# Minibinder variants against a Gp16 family phage-associated protein

The target is a Gp16 family phage-associated protein from Pseudomonadota.

Target sequence: MRRETALTPDQVRQQLRQRGKTLTKWAAEHGYDRKAVYRVMSGTDKAYYGNAHKIAVELGLKLAEEEPSTPASTGNTQRQAAA

Starting binder: PSRMAVRRIMRKVRELIRLLEEDEDLKQSVFESKLNKVFAEINYVVGLSERFEDRADDLSDEADELSIAGFPENRKKIARVLRRVLRLLEEVLQ

The predicted pose of the binder on its target:
Amino acid sequence: MRRETALTPDQVRQQLRQRGKTLTKWAAEHGYDRKAVYRVMSGTDKAYYGNAHKIAVELGLKLAEEEPSTPASTGNTQRQAAA
Amino acid sequence: PSRMAVRRIMRKVRELIRLLEEDEDLKQSVFESKLNKVFAEINYVVGLSERFEDRADDLSDEADELSIAGFPENRKKIARVLRRVLRLLEEVLQ
């Protein structure tokens, strides 16, 4: 099974180190407060909503929700059925 | 935080220091995995106090920067950072 799975906090730290990044540098580059990033990494923040959730997804701790192949870019047109 | 939980974390930090100073065969990946788990436990415990939380994050960053720059040659410097972590945890115990 080669399907992508969520990374563990260990794996996230390891990947950041391989790219020469600390958590604080990563947070600054992505516009996040480092405390928020550290709390997500430690599990203190469960990252259910908001910026904490975005942090968790961008770090790879949670998988981005993928809709079944929906042509989002071509679905730009709004339908004028019955407003 | 539980005083017993803080003392348990301190023992883990002391163990990491011994490995850095005494275990010539310590692999970087093994050390980094242990380091990650210890800092996660520290952040959980100090998350009850905003003052200690900031200091713990600074120490975590310093240890990471030293490991990134060169784990083998920076082992002693990392151990010195971890001794500062011990002092932080001693303050948490009061």

All structures and effects here come from computed predictions and comparisons between them, not from measurements.

## N36H

What happens when histidine replaces N36 on the binder's second helix?

Result: The change is expected to hurt. N36 hydrogen-bonds to target D10 and R17 and rests against R13, whereas the mutant cannot be placed reliably. Asparagine's small amide, both a donor and an acceptor, probably suits this spot between opposite charges.

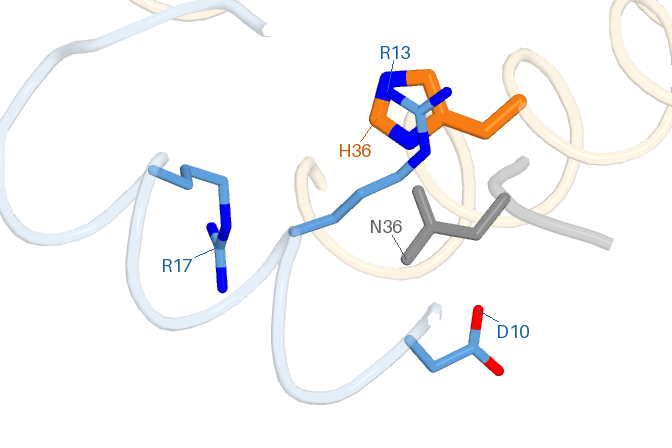
N36H near target D10, R13 and R17, with the old side chain gray, the new one orange and target residues blue. In every panel, a dashed line is a polar contact in that particular model; some don't hold up in repeat predictions, and the text doesn't count them.

## K37N

Can the neighbouring binder lysine give way to asparagine?

Result: This is expected to hurt. K37 only grazes target D10, yet the mutant's position is uncertain. Losing a positive charge near that aspartate may matter more than the light contact suggests.

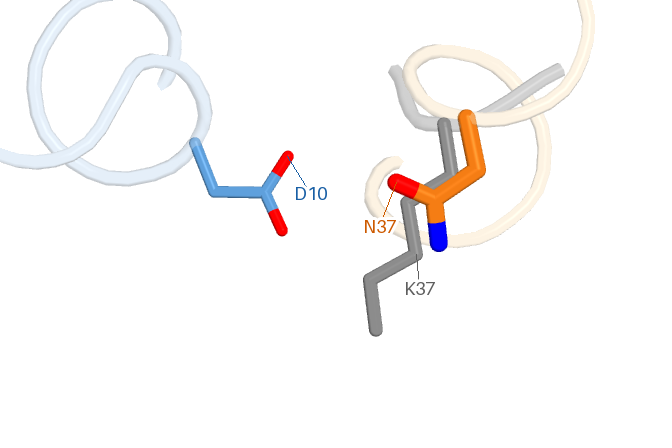
K37N beside target D10.

## I68L

How does leucine compare with its isomer at position 68, on the binder's third helix?

Result: Leucine is expected to hurt. I68 lies against target R17 and G20, and no convincing complex emerges with L68. Since size and hydrophobicity hardly differ, the branching of the side chain is the likely issue.

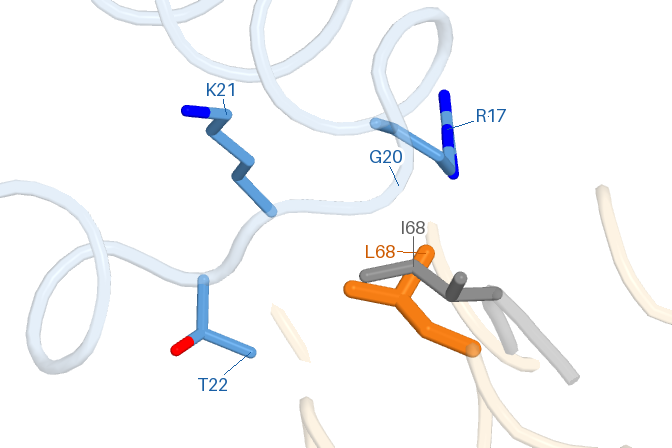
I68L with target R17, G20, K21 and T22.

## D61E

What if D61, also on the binder's third helix, grows by one carbon?

Result: The longer acid is expected to hurt. D61 hydrogen-bonds to target T24 and Y38 and forms a salt bridge with R34. The mutant keeps the charge but has no dependable placement, suggesting that these partners need the carboxylate at aspartate's reach.

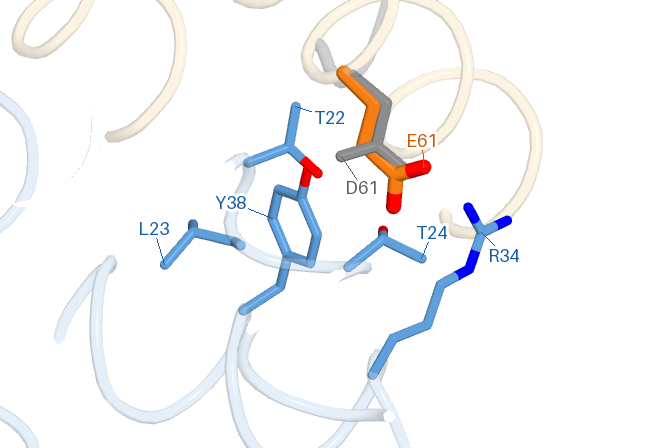
D61E laid onto the earlier design's pose, near target T24, R34 and Y38.

## S29K

What does lysine do in place of S29 on the binder's second helix?

Result: It is expected to hurt. S29 just brushes target Q14, and with lysine the binding arrangement is unclear. So faint a contact does not explain the outcome.

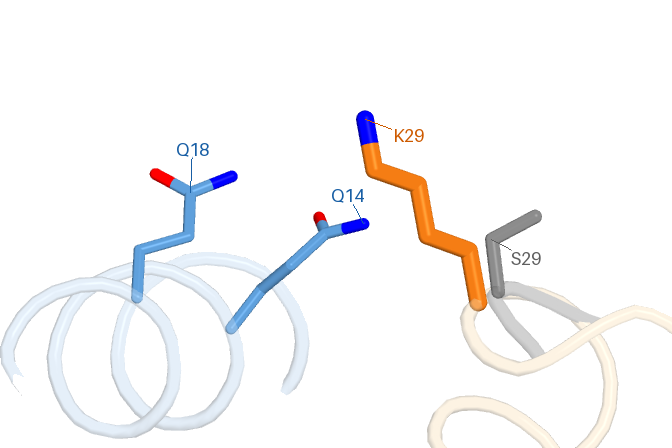
S29K laid onto the earlier design's pose, beside target Q14 and Q18.

## Y44H

Can histidine stand in for Y44, farther along the same binder helix?

Result: The swap is expected to hurt, so the starting binder remains the best design so far. Y44 makes only glancing contact with target T44, and the mutant is not placed with confidence. The contacts offer no clear cause.

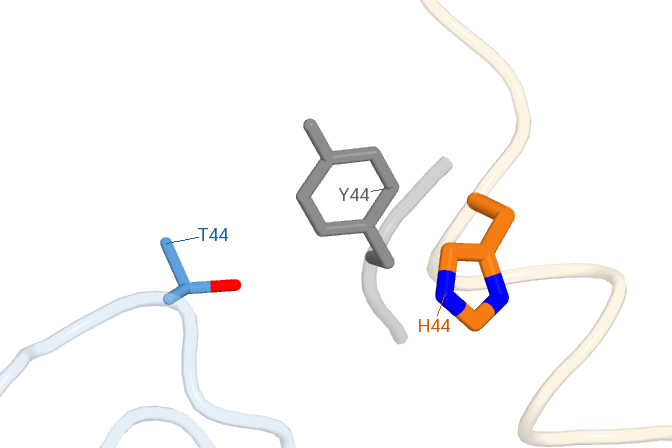
Y44H beside target T44.

## D57V

What follows when valine replaces D57 on the binder's third helix?

Result: Valine is expected to help greatly, and it is carried forward. D57 leans on target Y38 without forming a salt bridge, while V57 packs against both Y38 and R34. A nonpolar side chain probably suits the aromatic ring and the arginine's carbon stem better. The gain comes despite the loss of a backbone hydrogen bond between binder D54 and target R34.

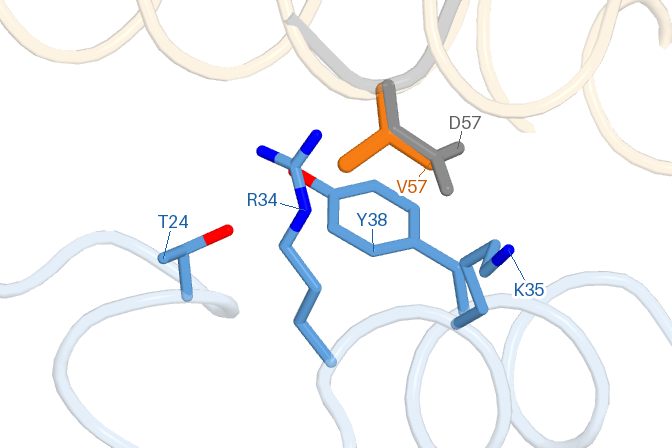
D57V among target T24, R34, K35 and Y38.

## V57Y

How does tyrosine fare against that valine?

Result: Tyrosine is expected to help, and this mutant becomes the best design so far. Where V57 meets target R34 and Y38, Y57 lies against K35 and Y38 and adds a backbone hydrogen bond with Y38. The broad ring plausibly covers this part of the target helix more fully. Binder D54 also regains its backbone hydrogen bond with target R34, though binder E53 stops packing against target R39.

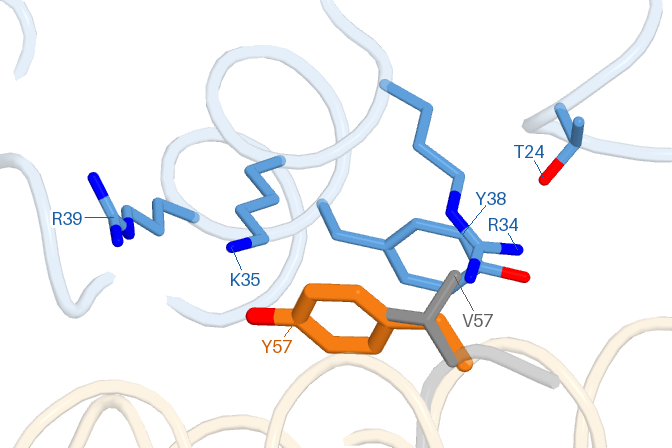
V57Y with target R34, K35, Y38 and R39.

## D61T

With Y57 in place, what does threonine do at binder position 61?

Result: It is expected to hurt badly. D61 here touches target T22 as well as bonding to T24, Y38 and R34, and the mutant yields no trustworthy complex. Threonine can form hydrogen bonds, but it probably lacks the reach for this network and has no charge to pair with the arginine.

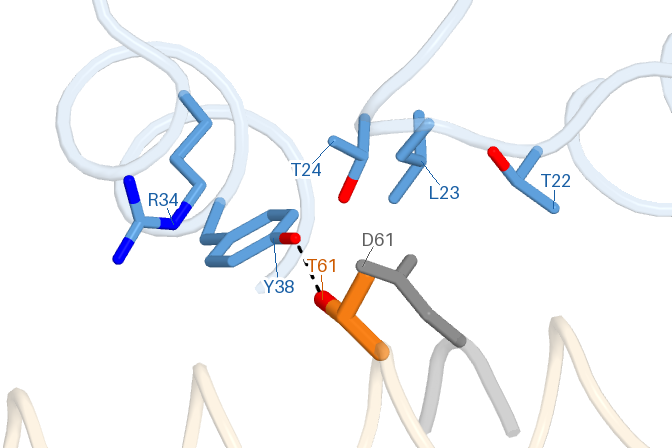
D61T among target T22, T24, R34 and Y38.

## N43R

What if N43 on the binder's second helix becomes arginine?

Result: Arginine is expected to hurt. Both side chains contact target Y38, but R43 brings a positive charge close to target R13, which likely repels it.

Other contacts shift too. Binder N36 trades its hydrogen bond with target R17 for one with R13, and binder Y44 loses contact with target S42 and G43. New packing of binder Q28 against target R17, and of binder E53 against target K35, apparently does not compensate.

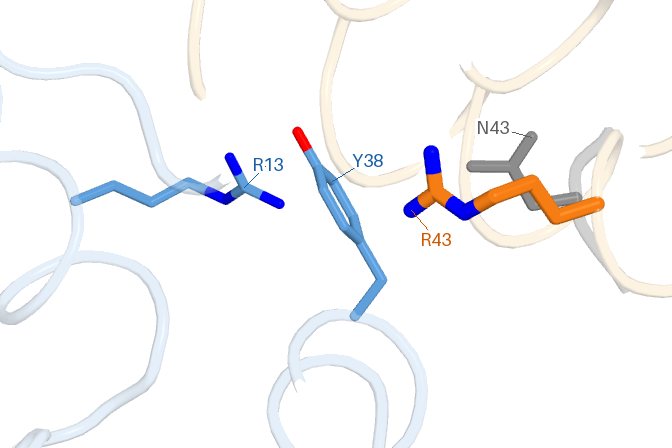
N43R near target R13 and Y38, with the old binder laid onto the new pose.

## D61I

How does a hydrophobic isoleucine fare at binder position 61?

Result: This change is expected to hurt severely. Isoleucine can supply neither the hydrogen bonds to target T24 and Y38 nor the salt bridge to R34, and the mutant's placement is unresolved. Together with glutamate and threonine, it suggests that the site needs both the charge and the length of aspartate.

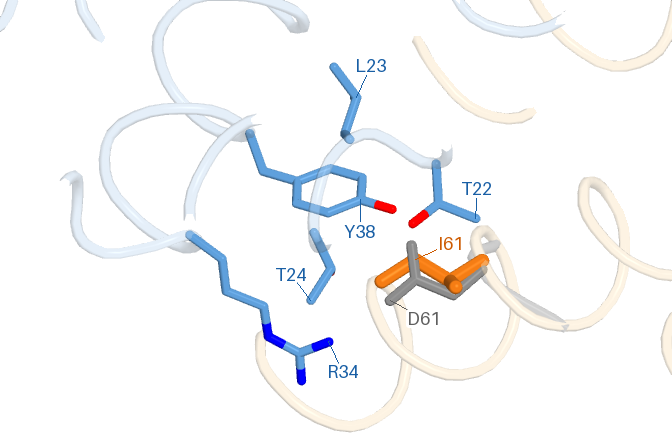
D61I laid onto the earlier design's pose, near target T22, T24, R34 and Y38.

## Y57S

What happens when binder Y57 becomes serine?

Result: Serine is expected to hurt a great deal, so tyrosine stays. S57 still touches target Y38 but loses the backbone hydrogen bond to it and the packing against K35. Binder Y44 also parts from target S42. With valine ahead of aspartate and tyrosine ahead of valine and serine, this position seems to reward a broad nonpolar surface.

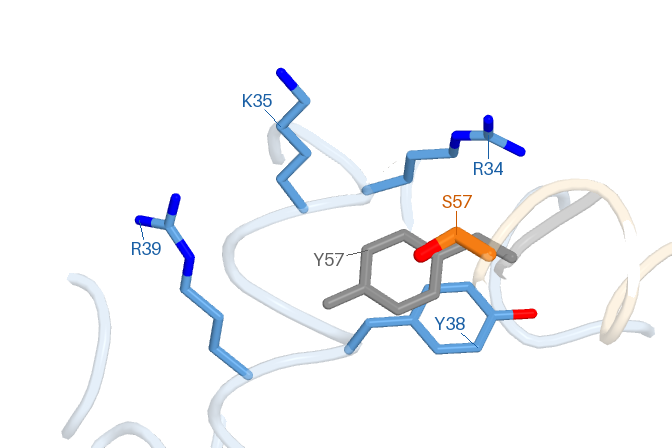
Y57S with target R34, K35, Y38 and R39.

## S67I

What does isoleucine do in place of S67 on the binder's third helix?

Result: It is expected to help, and I67 joins Y57 in the best design so far. S67 has no consistent contact with the target, whereas I67 reaches target R17. Binder D64 now packs against that arginine too, and binder I68 gains contact with target K21. Isoleucine probably shelters the arginine's carbon stem while leaving its charged tip available for salt bridges.

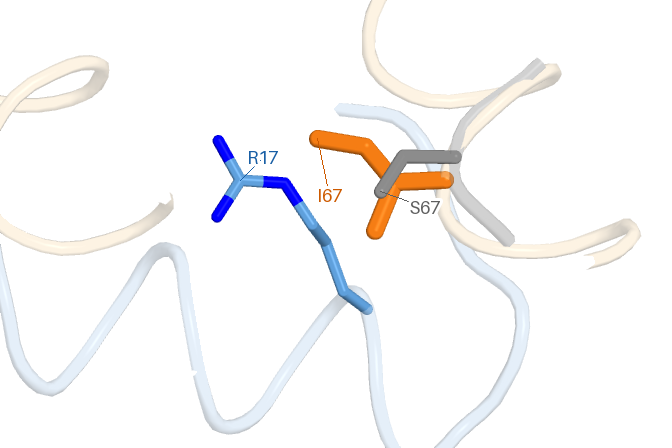
S67I beside target R17.

## Y44Q

Can glutamine take the place of Y44 on the binder's second helix?

Result: The change is expected to make little difference, and Y44 is kept. Tyrosine now rests on target loop residues G43 and T44, while glutamine contacts target S42 and hydrogen-bonds to its backbone. A backbone hydrogen bond also appears between binder S29 and target Q14. The gains and losses may roughly cancel.

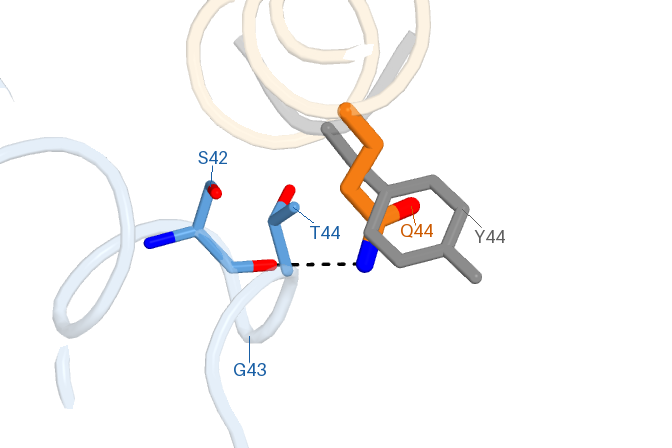
Y44Q with target S42, G43 and T44.

## Y44F

What if binder Y44 becomes phenylalanine, the same ring without the hydroxyl?

Result: The effect is expected to be about neutral, and tyrosine again stays. F44 keeps the packing against target G43 and T44 and extends it to S42, so the hydroxyl appears dispensable. The contacts do not show why this position accepts phenylalanine and glutamine when histidine, tried in the starting binder, fares worse.

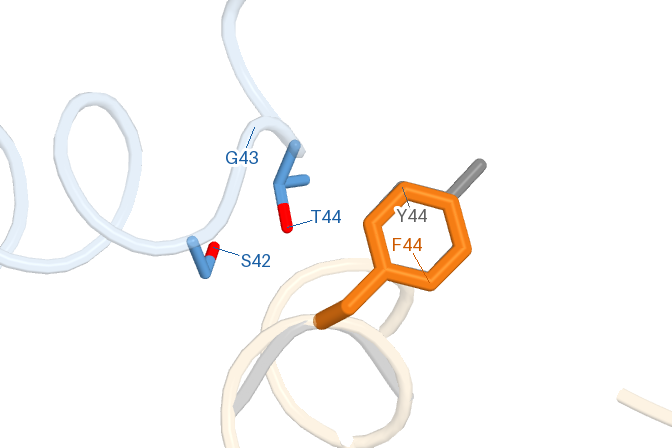
Y44F with target S42, G43 and T44.

## N36R

How does arginine compare with N36 on the binder's second helix?

Result: Arginine is expected to hurt, and it is not kept. R36 forms a salt bridge with target D10 and lies against D10, R13 and Q14, but gives up asparagine's hydrogen bonds to D10 and R17.

Elsewhere, binder S33 loses its hydrogen bond to target D10, binder Y57 its backbone hydrogen bond with target Y38, and binder D64 its packing against target R17. Binder N43 and L48 pick up contacts with target Y38 and T44, respectively. As with histidine, a larger side chain seems unable to reproduce asparagine's compact bridge.

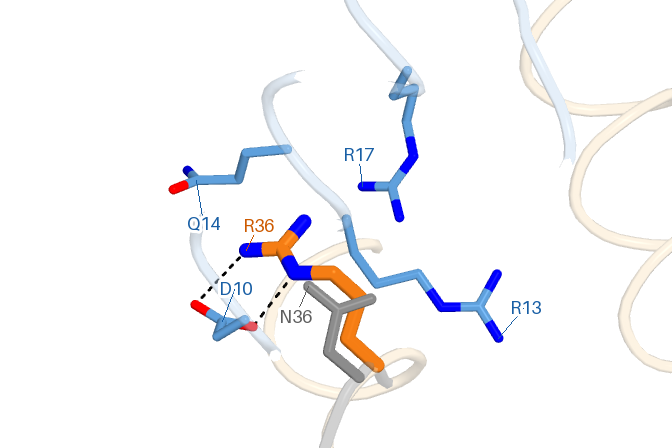
N36R among target D10, R13, Q14 and R17.

## The design with D57Y and S67I

The best design overall carries D57Y and S67I, which together are expected to help greatly relative to the starting binder.

Final sequence: PSRMAVRRIMRKVRELIRLLEEDEDLKQSVFESKLNKVFAEINYVVGLSERFEDRAYDLSDEADELIIAGFPENRKKIARVLRRVLRLLEEVLQ

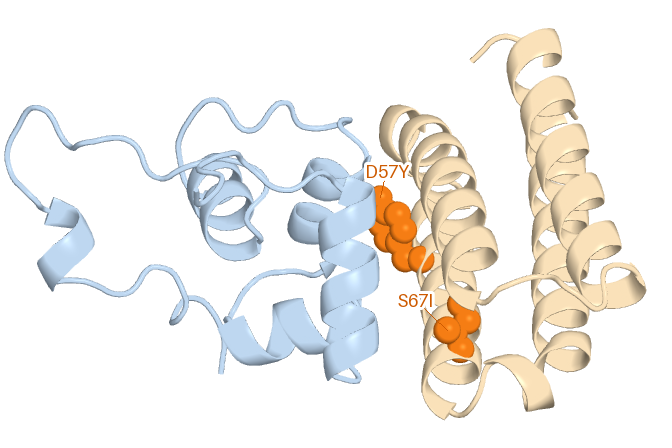
The whole final complex, with the target pale blue, the binder pale orange and the changed side chains, Y57 and I67, as orange spheres.

## What this target wants from a binder

The predictions favor an acidic binder face against this positively charged surface. Binder E32 pairs with target R17, and binder D64 with target R13 and R17. Binder E50, E53, D54 and D58 meet the target's cluster of R34, K35 and R39.

Within that face, they favor short polar side chains where geometry seems to matter: aspartate at binder position 61 for target T24, R34 and Y38, and asparagine at binder position 36 for target D10 and R17. Lysine is preferred over asparagine at binder position 37, where it forms a salt bridge with target D10 in the final model.

They also favor well-placed nonpolar surface: tyrosine at binder position 57 against target K35 and Y38, and isoleucines at binder positions 67 and 68 around target R17. Binder position 44 is more tolerant, with tyrosine, phenylalanine and glutamine about equal.

In the binder, the predictions argue against lengthening or neutralizing D61, putting a small polar residue at 57, enlarging N36, or bringing a positive charge close to target R13 from position 43. Lysine at 29, histidine at 44 and leucine at 68 are also disfavored.